The target was an anti-phage deoxyguanosine triphosphatase from Gammaproteobacteria, or possibly one domain of it: MTHCKENTWYERQGYNTTRPNEIRSEYERDLSRLIHSSAFRRLQSKTQVLGLGESDFYRTRLTHSMEVAQIGGGILSQLSKRDTDEGGKFLPDPSLMQAICLAHDIGHPPFGHGGEVALNYCMRSYGGFEGNGQTLRILSKLDKYTETNGLDPTRRLILGVLKYPASYSEVVNERAYSQLQPRSNEWLFKSSEFKPPKCYLDSEENIVRFALQPFDSDDVKLFKTVKTTALNKHKETIYKALDTTIMDLADEISYSLHDLEDAISLKMIDKKCGRSTSRTNPIYLQLANATRLI

The starting design was a 79-residue minibinder: MSFEEFLEKILSMDDEELDEFMEEFAERHEDLFLEMEPEDNLVFIVFMLLRDGYSKEQIREMLEGAPVEEVFEILEKRR

Here is the predicted structure of the unmutated complex.
């Protein structure tokens, strides 16, 4: 029995405003809305990392997002050719993959990792700030394409950009901020050691509920699992949806300049766990099942 | 609200006033950070860090590569 028909993934929170005689798929409409949005165009003006090395490679977040979309499309094409079993059935539409990749950075603040850490710290008592959570907020709420529902994205686009399926309140650990306090005897700033809480923001709980609505409550609870990593660090999510993992891998490849074959080799290790008679890779199977149930 | 109006308001507030304002503001003006220019974002960040007791040296380390000296001058002129 199927709870999640294909049109379930096309649903939008703001009620469908499809034009008469529209021939584009809902995902093609998502992509078109995103590309024409002011939020996407503002990526050209956002300052990349001002530290050495990284700013030279990615001068704007726009160029970066376009590279991630190209790489993500390549990964998707490769997966479609190699995997014709249950995993292959759940691969995203190409236009959807493009939209997810192009959108992934629209909420990130300027001035690199230091800017992200600083803004998160400044907002810690005011609902938090986290770039991926802000992306979700922009897409679903703030963009002016609609009055109240941002770009009014499809359910599956929202799921794809929901990079960390836990709220700020669920992951924040006040002890993580104590070492940032200016009067701490242990204050020693090393930006690579301070990771903001990776999450969506509490104000976006409704859109997350919409994205996850097709799953039963036990699957949602599992998907939103957080773990404690250290006493002085924020909690972390464990799981990502399939579409999100493809975008995340494309982002890693774009950032680190690894060639595609090296990145595929890393995924081949994960695929080997899924094909091996000695074990199954439960993370990949759980992500595929979460996406499928959508 | 313009960033200039926002900055003038928060510069005049004590800690309790700022905390109450920021809670309400963040809920009602979620788009501030979307529409702020990068320079305005930097001014906000530096102001909040100074308010929290960070030294200029700590801020320089945290925001390495950003033009924080220009921001320090802006904030000193306004108090």
């Amino acid at each position: 029995m199927t709870h999640c028909k294909e049109n379930t993934w096309y649903e939008r929170q703001g009620y469908n405003t499809t034009r008469p005689n529209e021939i584009r798929s809902e995902y093609e409409r998502d992509l078109s809305r995103l590309i024409h949005s002011s939020a996407f165009r503002r990526l050209q003006s956002k300052t990349q990392v001002l530290g050495l090395g990284e700013s030279d490679f990615y001068r704007t977040r726009l160029t970066h997002s376009m590279e991630v979309a190209q790489i993500g499309g390549g990964i998707l094409s490769q997966l479609s050719k190699r995997d014709t079993d249950e995993g292959g059935k759940f691969l995203p539409d190409p236009s959807l993959m493009q939209a997810i990749c192009l959108a992934h950075d629209i909420g990130h603040p300027p001035f690199g990792h230091g800017g992200e850490v600083a803004l998160n710290y400044c907002m810690r008592s005011y609902g938090g700030f986290e770039g991926n959570g802000q992306t979700l907020r922009i897409l679903s709420k703030l963009d002016k394409y609609t009055e109240t529902n941002g770009l009014d994205p499809t359910r599956r686009l929202i799921l794809g950009v929901l990079k960390y399926p836990a709220s700020y309140s669920e992951v924040v650990n006040e002890r993580a901020y104590s070492q940032l306090q200016p009067r701490s005897n242990e204050w020693l700033f090393k930006s690579s050691e301070f990771k903001p809480p990776k999450c969506y923001l509490d104000s976006e709980e409704n859109i997350v509920r919409f994205a996850l609505q097709p799953f039963d409550s036990d699957d949602v609870k599992l998907f939103k699992t957080v773990k404690t990593t250290a006493l002085n660090k924020h909690k972390e999510t464990i799981y990502k949806a399939l579409d999100t993992t493809i975008m995340d891998l494309a982002d890693e490849i774009s950032y680190s300049l690894h060639d595609l074959e090296d990145a595929i080799s890393l995924k081949m290790i994960d695929k080997k766990c899924g094909r091996s008679t000695s074990r199954t890779n439960p993370i990949y199977l759980q992500l595929a099942n979460a996406t499928r149930l959508i | 609200m313009s960033f200039e109006e926002f900055l003038e308001k928060i510069l005049s507030m004590d800690d309790e006033e700022l905390d109450e304002f920021m809670e309400e503001f963040a809920e009602r003006h979620e788009d501030l950070f979307l529409e702020m220019e990068p320079e305005d974002n930097l001014v906000f960040i530096v102001f909040m860090l100074l308010r929290d007791g960070y030294s200029k040296e700590q801020i320089r380390e945290m925001l390495e590569g950003a033009p924080v000296e220009e921001v320090f001058e802006i904030l000193e002129k306004r108090r």

The site combined a largely hydrophobic surface, including target P110, F111, L119, Y121, M123, Y126 and W187, with the basic residues R42, R124, R137 and K141. The binder met it mainly through helices 2, 3 and 4. All structures and binding effects described here were computed, and none was measured. Each design was made from, and compared with, the best one so far, called the reference.

## Design 1: E30D and I45R

With E30D and I45R, binding was expected to fall far below that of the reference. Binder E30 had formed a salt bridge with target K141, and binder I45 had rested against target L119. The variant could not be placed reliably, so its contacts were unknown. Putting a charge beside leucine was a plausible cost, but the shorter acid may also have contributed.

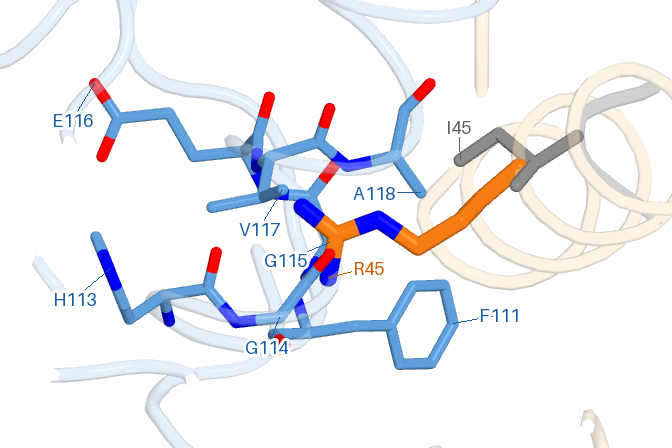
I45R is overlaid on the earlier pose near target F111, G115 and A118, with the old side chain gray, the new one orange and target residues blue. These views use one predicted model apiece and draw its polar contacts as dashes; the description keeps to bonds found in a majority of the models.

## Design 2: M22G and E30S

M22G and E30S were evaluated together, and the prediction was strongly unfavorable. Binder M22 had lain against target M123 and Y126, and no dependable pose emerged for the variant. Glycine offers no side chain and tends to loosen a helix, while serine lacks the charge that paired with target K141. Either loss could have mattered.

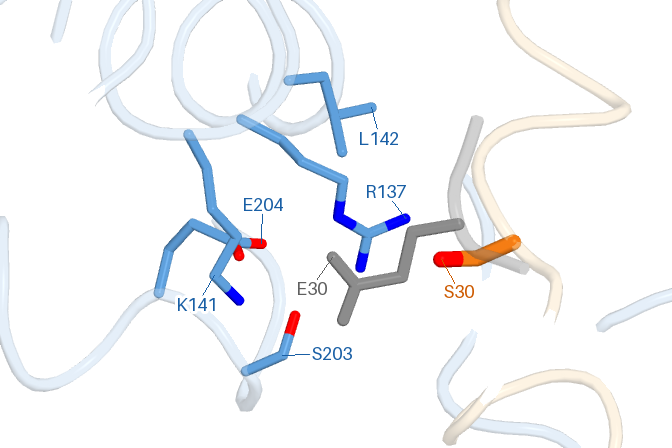
E30S is overlaid on the earlier pose beside target R137, K141, L142 and E204.

## Design 3: E23D and D52F

Swapping in E23D and D52F was predicted to leave a much weaker binder. Binder E23 had touched target Y126, while binder D52 had contacted target Y121 and paired with R124. The new binding arrangement was uncertain. Phenylalanine cannot form that salt bridge and aspartate has less reach than glutamate, so both were possible causes.

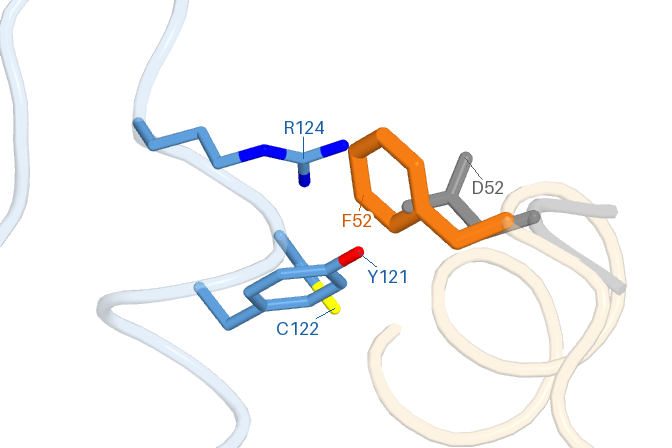
D52F is overlaid on the earlier pose beside target Y121, C122 and R124.

## Design 4: F44L

Once F44L was introduced, binding was expected to decrease relative to the reference. Binder F44, in helix 3, had packed against target L119 and M123, and the leucine variant gave no trustworthy pose. Since leucine is also hydrophobic, this single substitution suggested that the patch needed the size or flat shape of the ring.

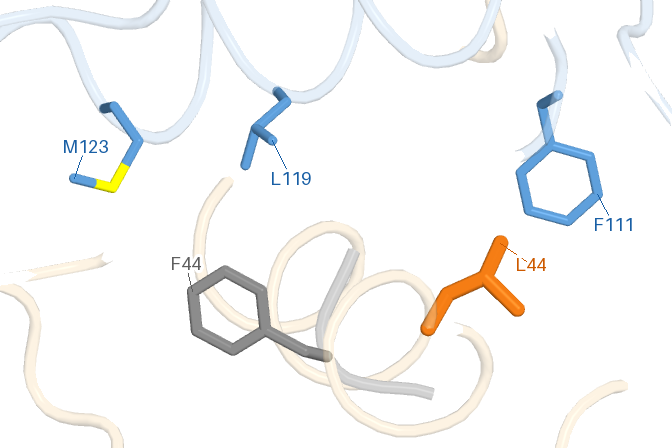
F44L is shown with target F111, L119 and M123.

## Design 5: N41E

N41E was assessed for its effect on binding, and the prediction was strongly favorable. This helix 3 position lay against target P110 both before and after, so the contacts did not explain the gain. Glutamate generally suits a helix better than asparagine, and its charge might have complemented the basic site. The design became the reference, carrying E41 forward.

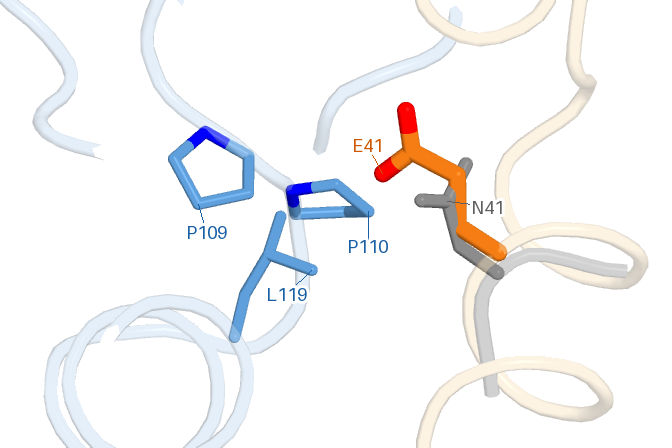
N41E is shown with target P109, P110 and L119.

## Design 6: D52Y and Q58Y

Introducing D52Y and Q58Y gave a binder predicted to be weaker. Binder Y52 stayed against target Y121, but exchanged the R124 salt bridge for a hydrogen bond to the C122 backbone. Binder Y58 touched target W187 and L188, giving up glutamine's hydrogen bond to the P182 backbone. New interactions, including a salt bridge from binder E35 to target K144, apparently did not repay these losses.

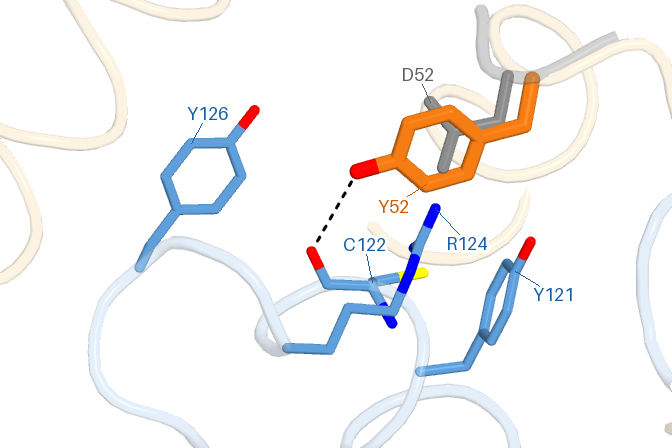
D52Y is shown with target Y121, C122, R124 and Y126.

## Design 7: H29F and F33W

With H29F and F33W, binding was expected to increase over the reference. In helix 2, binder F33 had touched target M123, whereas W33 reached L119 and F129 as well. Binder position 29 made no stable target contact before or after. Broader hydrophobic coverage by tryptophan was a reasonable explanation, although the pair did not isolate it. Both substitutions entered the reference.

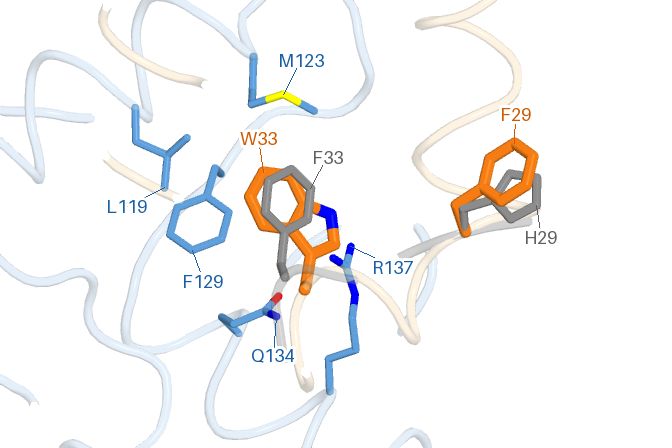
F33W and H29F are shown with target L119, M123, F129 and Q134.

## Design 8: M22Q and G53Y

M22Q and G53Y were evaluated, and the computed effect was strongly unfavorable. Glutamine put a polar group where binder M22 had met target M123 and Y126. Tyrosine added bulk at a binder loop glycine that had only grazed target P182. Poorer packing or a strained loop could have been responsible, but there was no reliable pose to distinguish them.

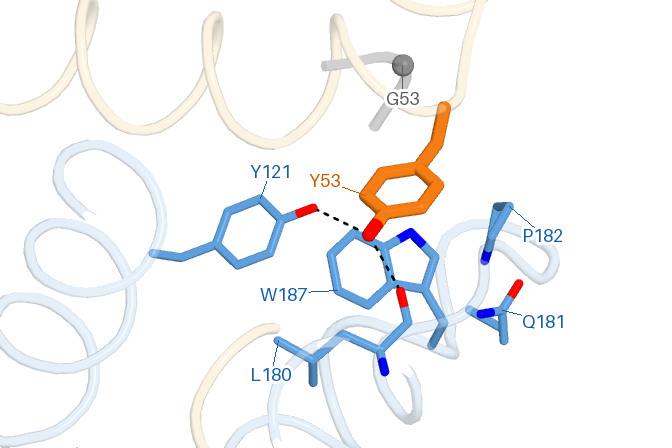
G53Y is shown with target Y121, L180, P182 and W187.

## Design 9: E37Q and E41Q

Swapping in E37Q and E41Q was predicted to weaken binding. The binder adopted a different pose. Its loop residue 37, formerly just brushing target R42 and S45, now hydrogen-bonded to the R183 backbone, and its residue 41 moved from target P110 to A118. Because glutamine keeps glutamate's size, one or both charges may have helped orient the binder.

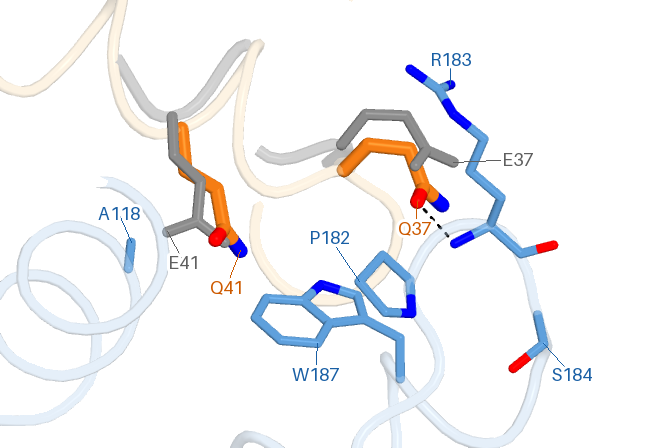
E37Q and E41Q are shown near target A118 and R183, with the old binder overlaid on the new pose.

## Design 10: M62R

Once M62R was introduced, binding was expected to drop below the reference. Binder M62, in helix 4, had packed against target A118 and W187. Arginine kept the W187 contact and the residue formed hydrogen bonds with target L188 and S191, but it left A118. The new bonds may not have offset the cost of placing a charge on a hydrophobic surface.

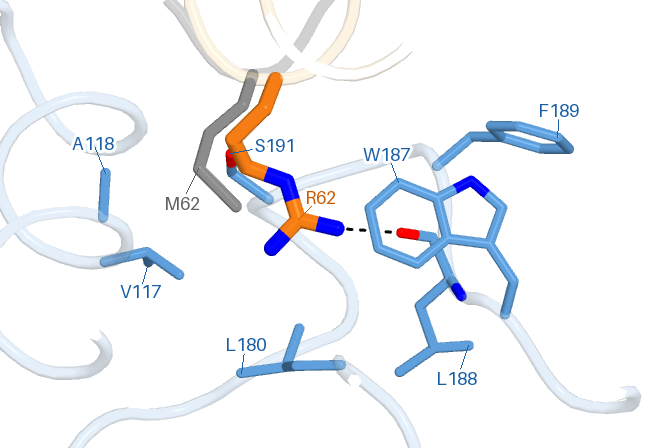
M62R is shown with target A118, W187, L188 and S191.

## Design 11: E30A and Y54F

E30A and Y54F were assessed together, and the prediction was favorable. Binder A30 touched target R137, giving up salt bridges to R137 and K141 but also escaping the like charge of target E204. Binder F54 lost tyrosine's hydrogen bond to the target L180 backbone and packed against that residue instead, keeping Y121, P182 and W187. Meanwhile, binder W33 shifted from target L119 toward G107 and H108.

Reduced repulsion or better packing could have explained the gain. The result also showed that the salt bridges of binder E30 were dispensable in this setting. Both substitutions were carried into the reference.

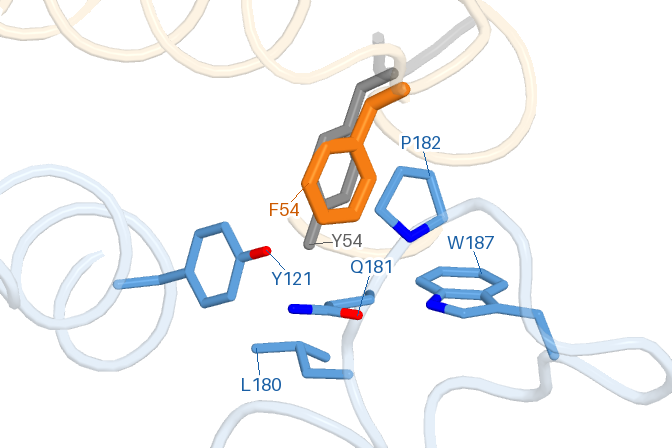
Y54F is shown with target Y121, L180, P182 and W187.

## Design 12: P38F and Q58F

Introducing P38F and Q58F left a binder modelled as weaker. Binder P38 had sat against target P110 and F111, while its replacement contacted target R42, Y58 and P110. Binder F58 moved to target L180 and F189, leaving W187 and the P182 backbone hydrogen bond. Loss of that bond echoed design 6, though a second substitution clouded both cases.

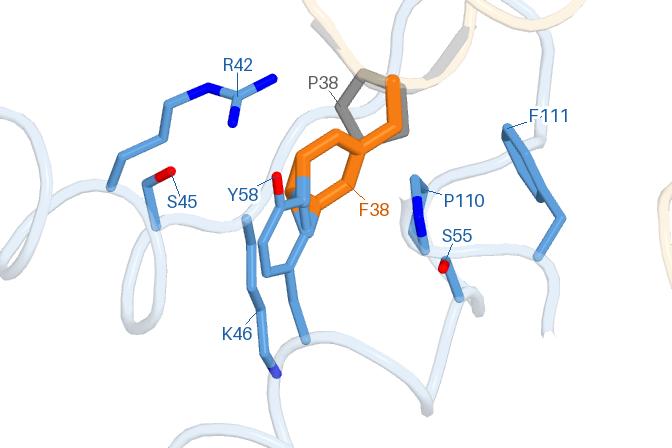
P38F is shown with target R42, Y58, P110 and F111.

## Design 13: E23M and F29Y

With E23M and F29Y, binding was expected to decrease. Binder M23 lay against target Y126 as glutamate had. In the current reference, binder F29 packed against target L119 and M123, but Y29 held no lasting contact. Its hydroxyl may have been poorly suited to that nonpolar patch, although an effect of E23M could not be excluded.

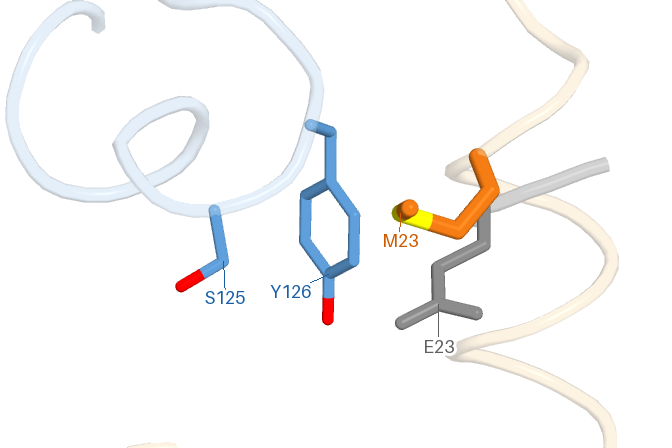
E23M is shown with target S125 and Y126.

## Design 14: L49H

L49H was evaluated, and the predicted effect was about neutral. Binder L49, in helix 3, had touched target C122, whereas histidine touched A118 and Y121. Binder E61 and M62 also lost contact with target F189. The gains and losses appeared to balance, and the reference kept leucine.

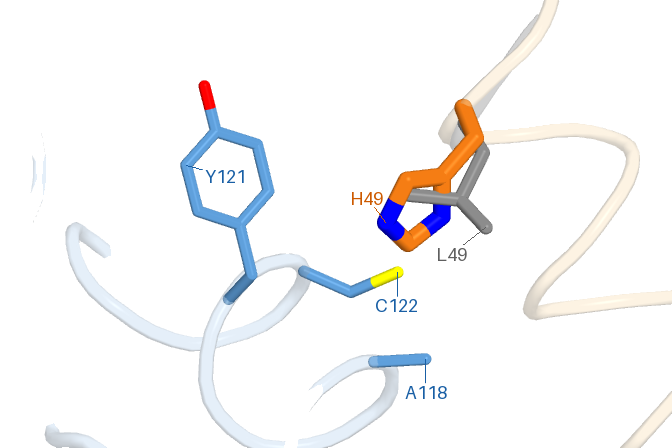
L49H is shown with target A118, Y121 and C122.

## Design 15: F29S

Swapping in F29S was predicted to leave a far weaker binder. Serine did not maintain the ring's contacts with target L119 and M123, and binder W33 moved onto those residues, away from target G107 and H108. This suggested that F29 both covered the patch and helped position the tryptophan. The reference was unchanged.

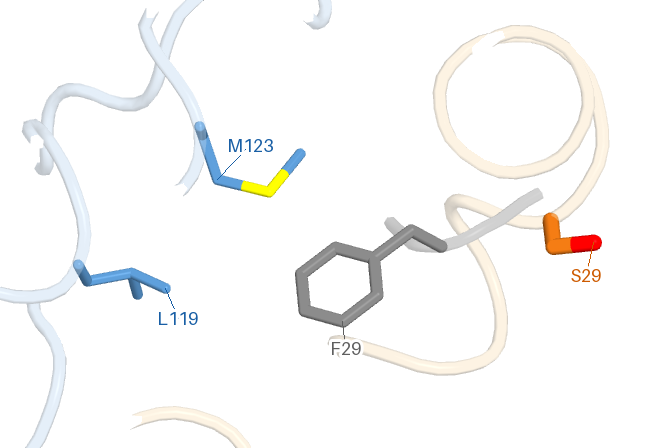
F29S is shown with target L119 and M123.

## The final design

The best design was design 11, which carried H29F, E30A, F33W, N41E and Y54F: MSFEEFLEKILSMDDEELDEFMEEFAERFADLWLEMEPEDELVFIVFMLLRDGFSKEQIREMLEGAPVEEVFEILEKRR

It was predicted to bind far better than the start, with a confidently modelled interface.

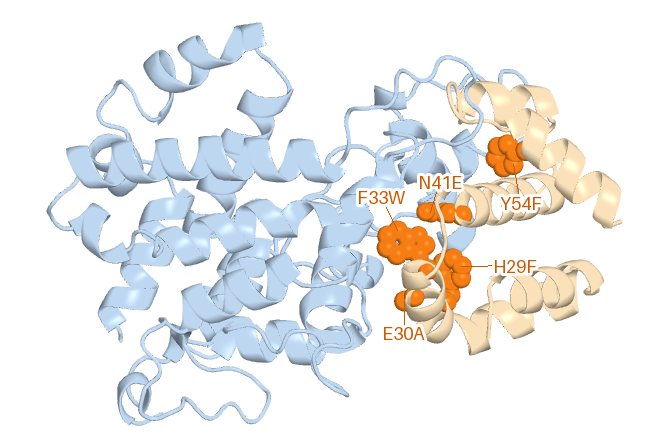
The final complex is shown with the target pale blue, the binder pale orange and the side chains that differ from the start as orange spheres.

## What this target wanted from a binder

The predictions favored aromatic coverage of target L119 and M123 by binder F29 and F44, each supported by a single substitution. They also favored W33 against target G107 to P109, F129 and Q134, a small A30, and F54 among target Y121, L180, P182 and W187, though these arrived in pairs. Methionine suited binder position 62 and was retained at 22.

Among polar binder residues, E41 had the clearest support, despite its uncertain mechanism. Paired substitutions suggested keeping binder D52 for its salt bridge to target R124, and binder Q58 for its hydrogen bond to the target P182 backbone.

The predictions argued against shrinking the binder's rings at 29 and 44 or placing arginine at 62. With less certainty, they also disfavored arginine at 45, glycine or glutamine at 22, tyrosine at 29, and aromatic replacements at 38, 52, 53 and 58.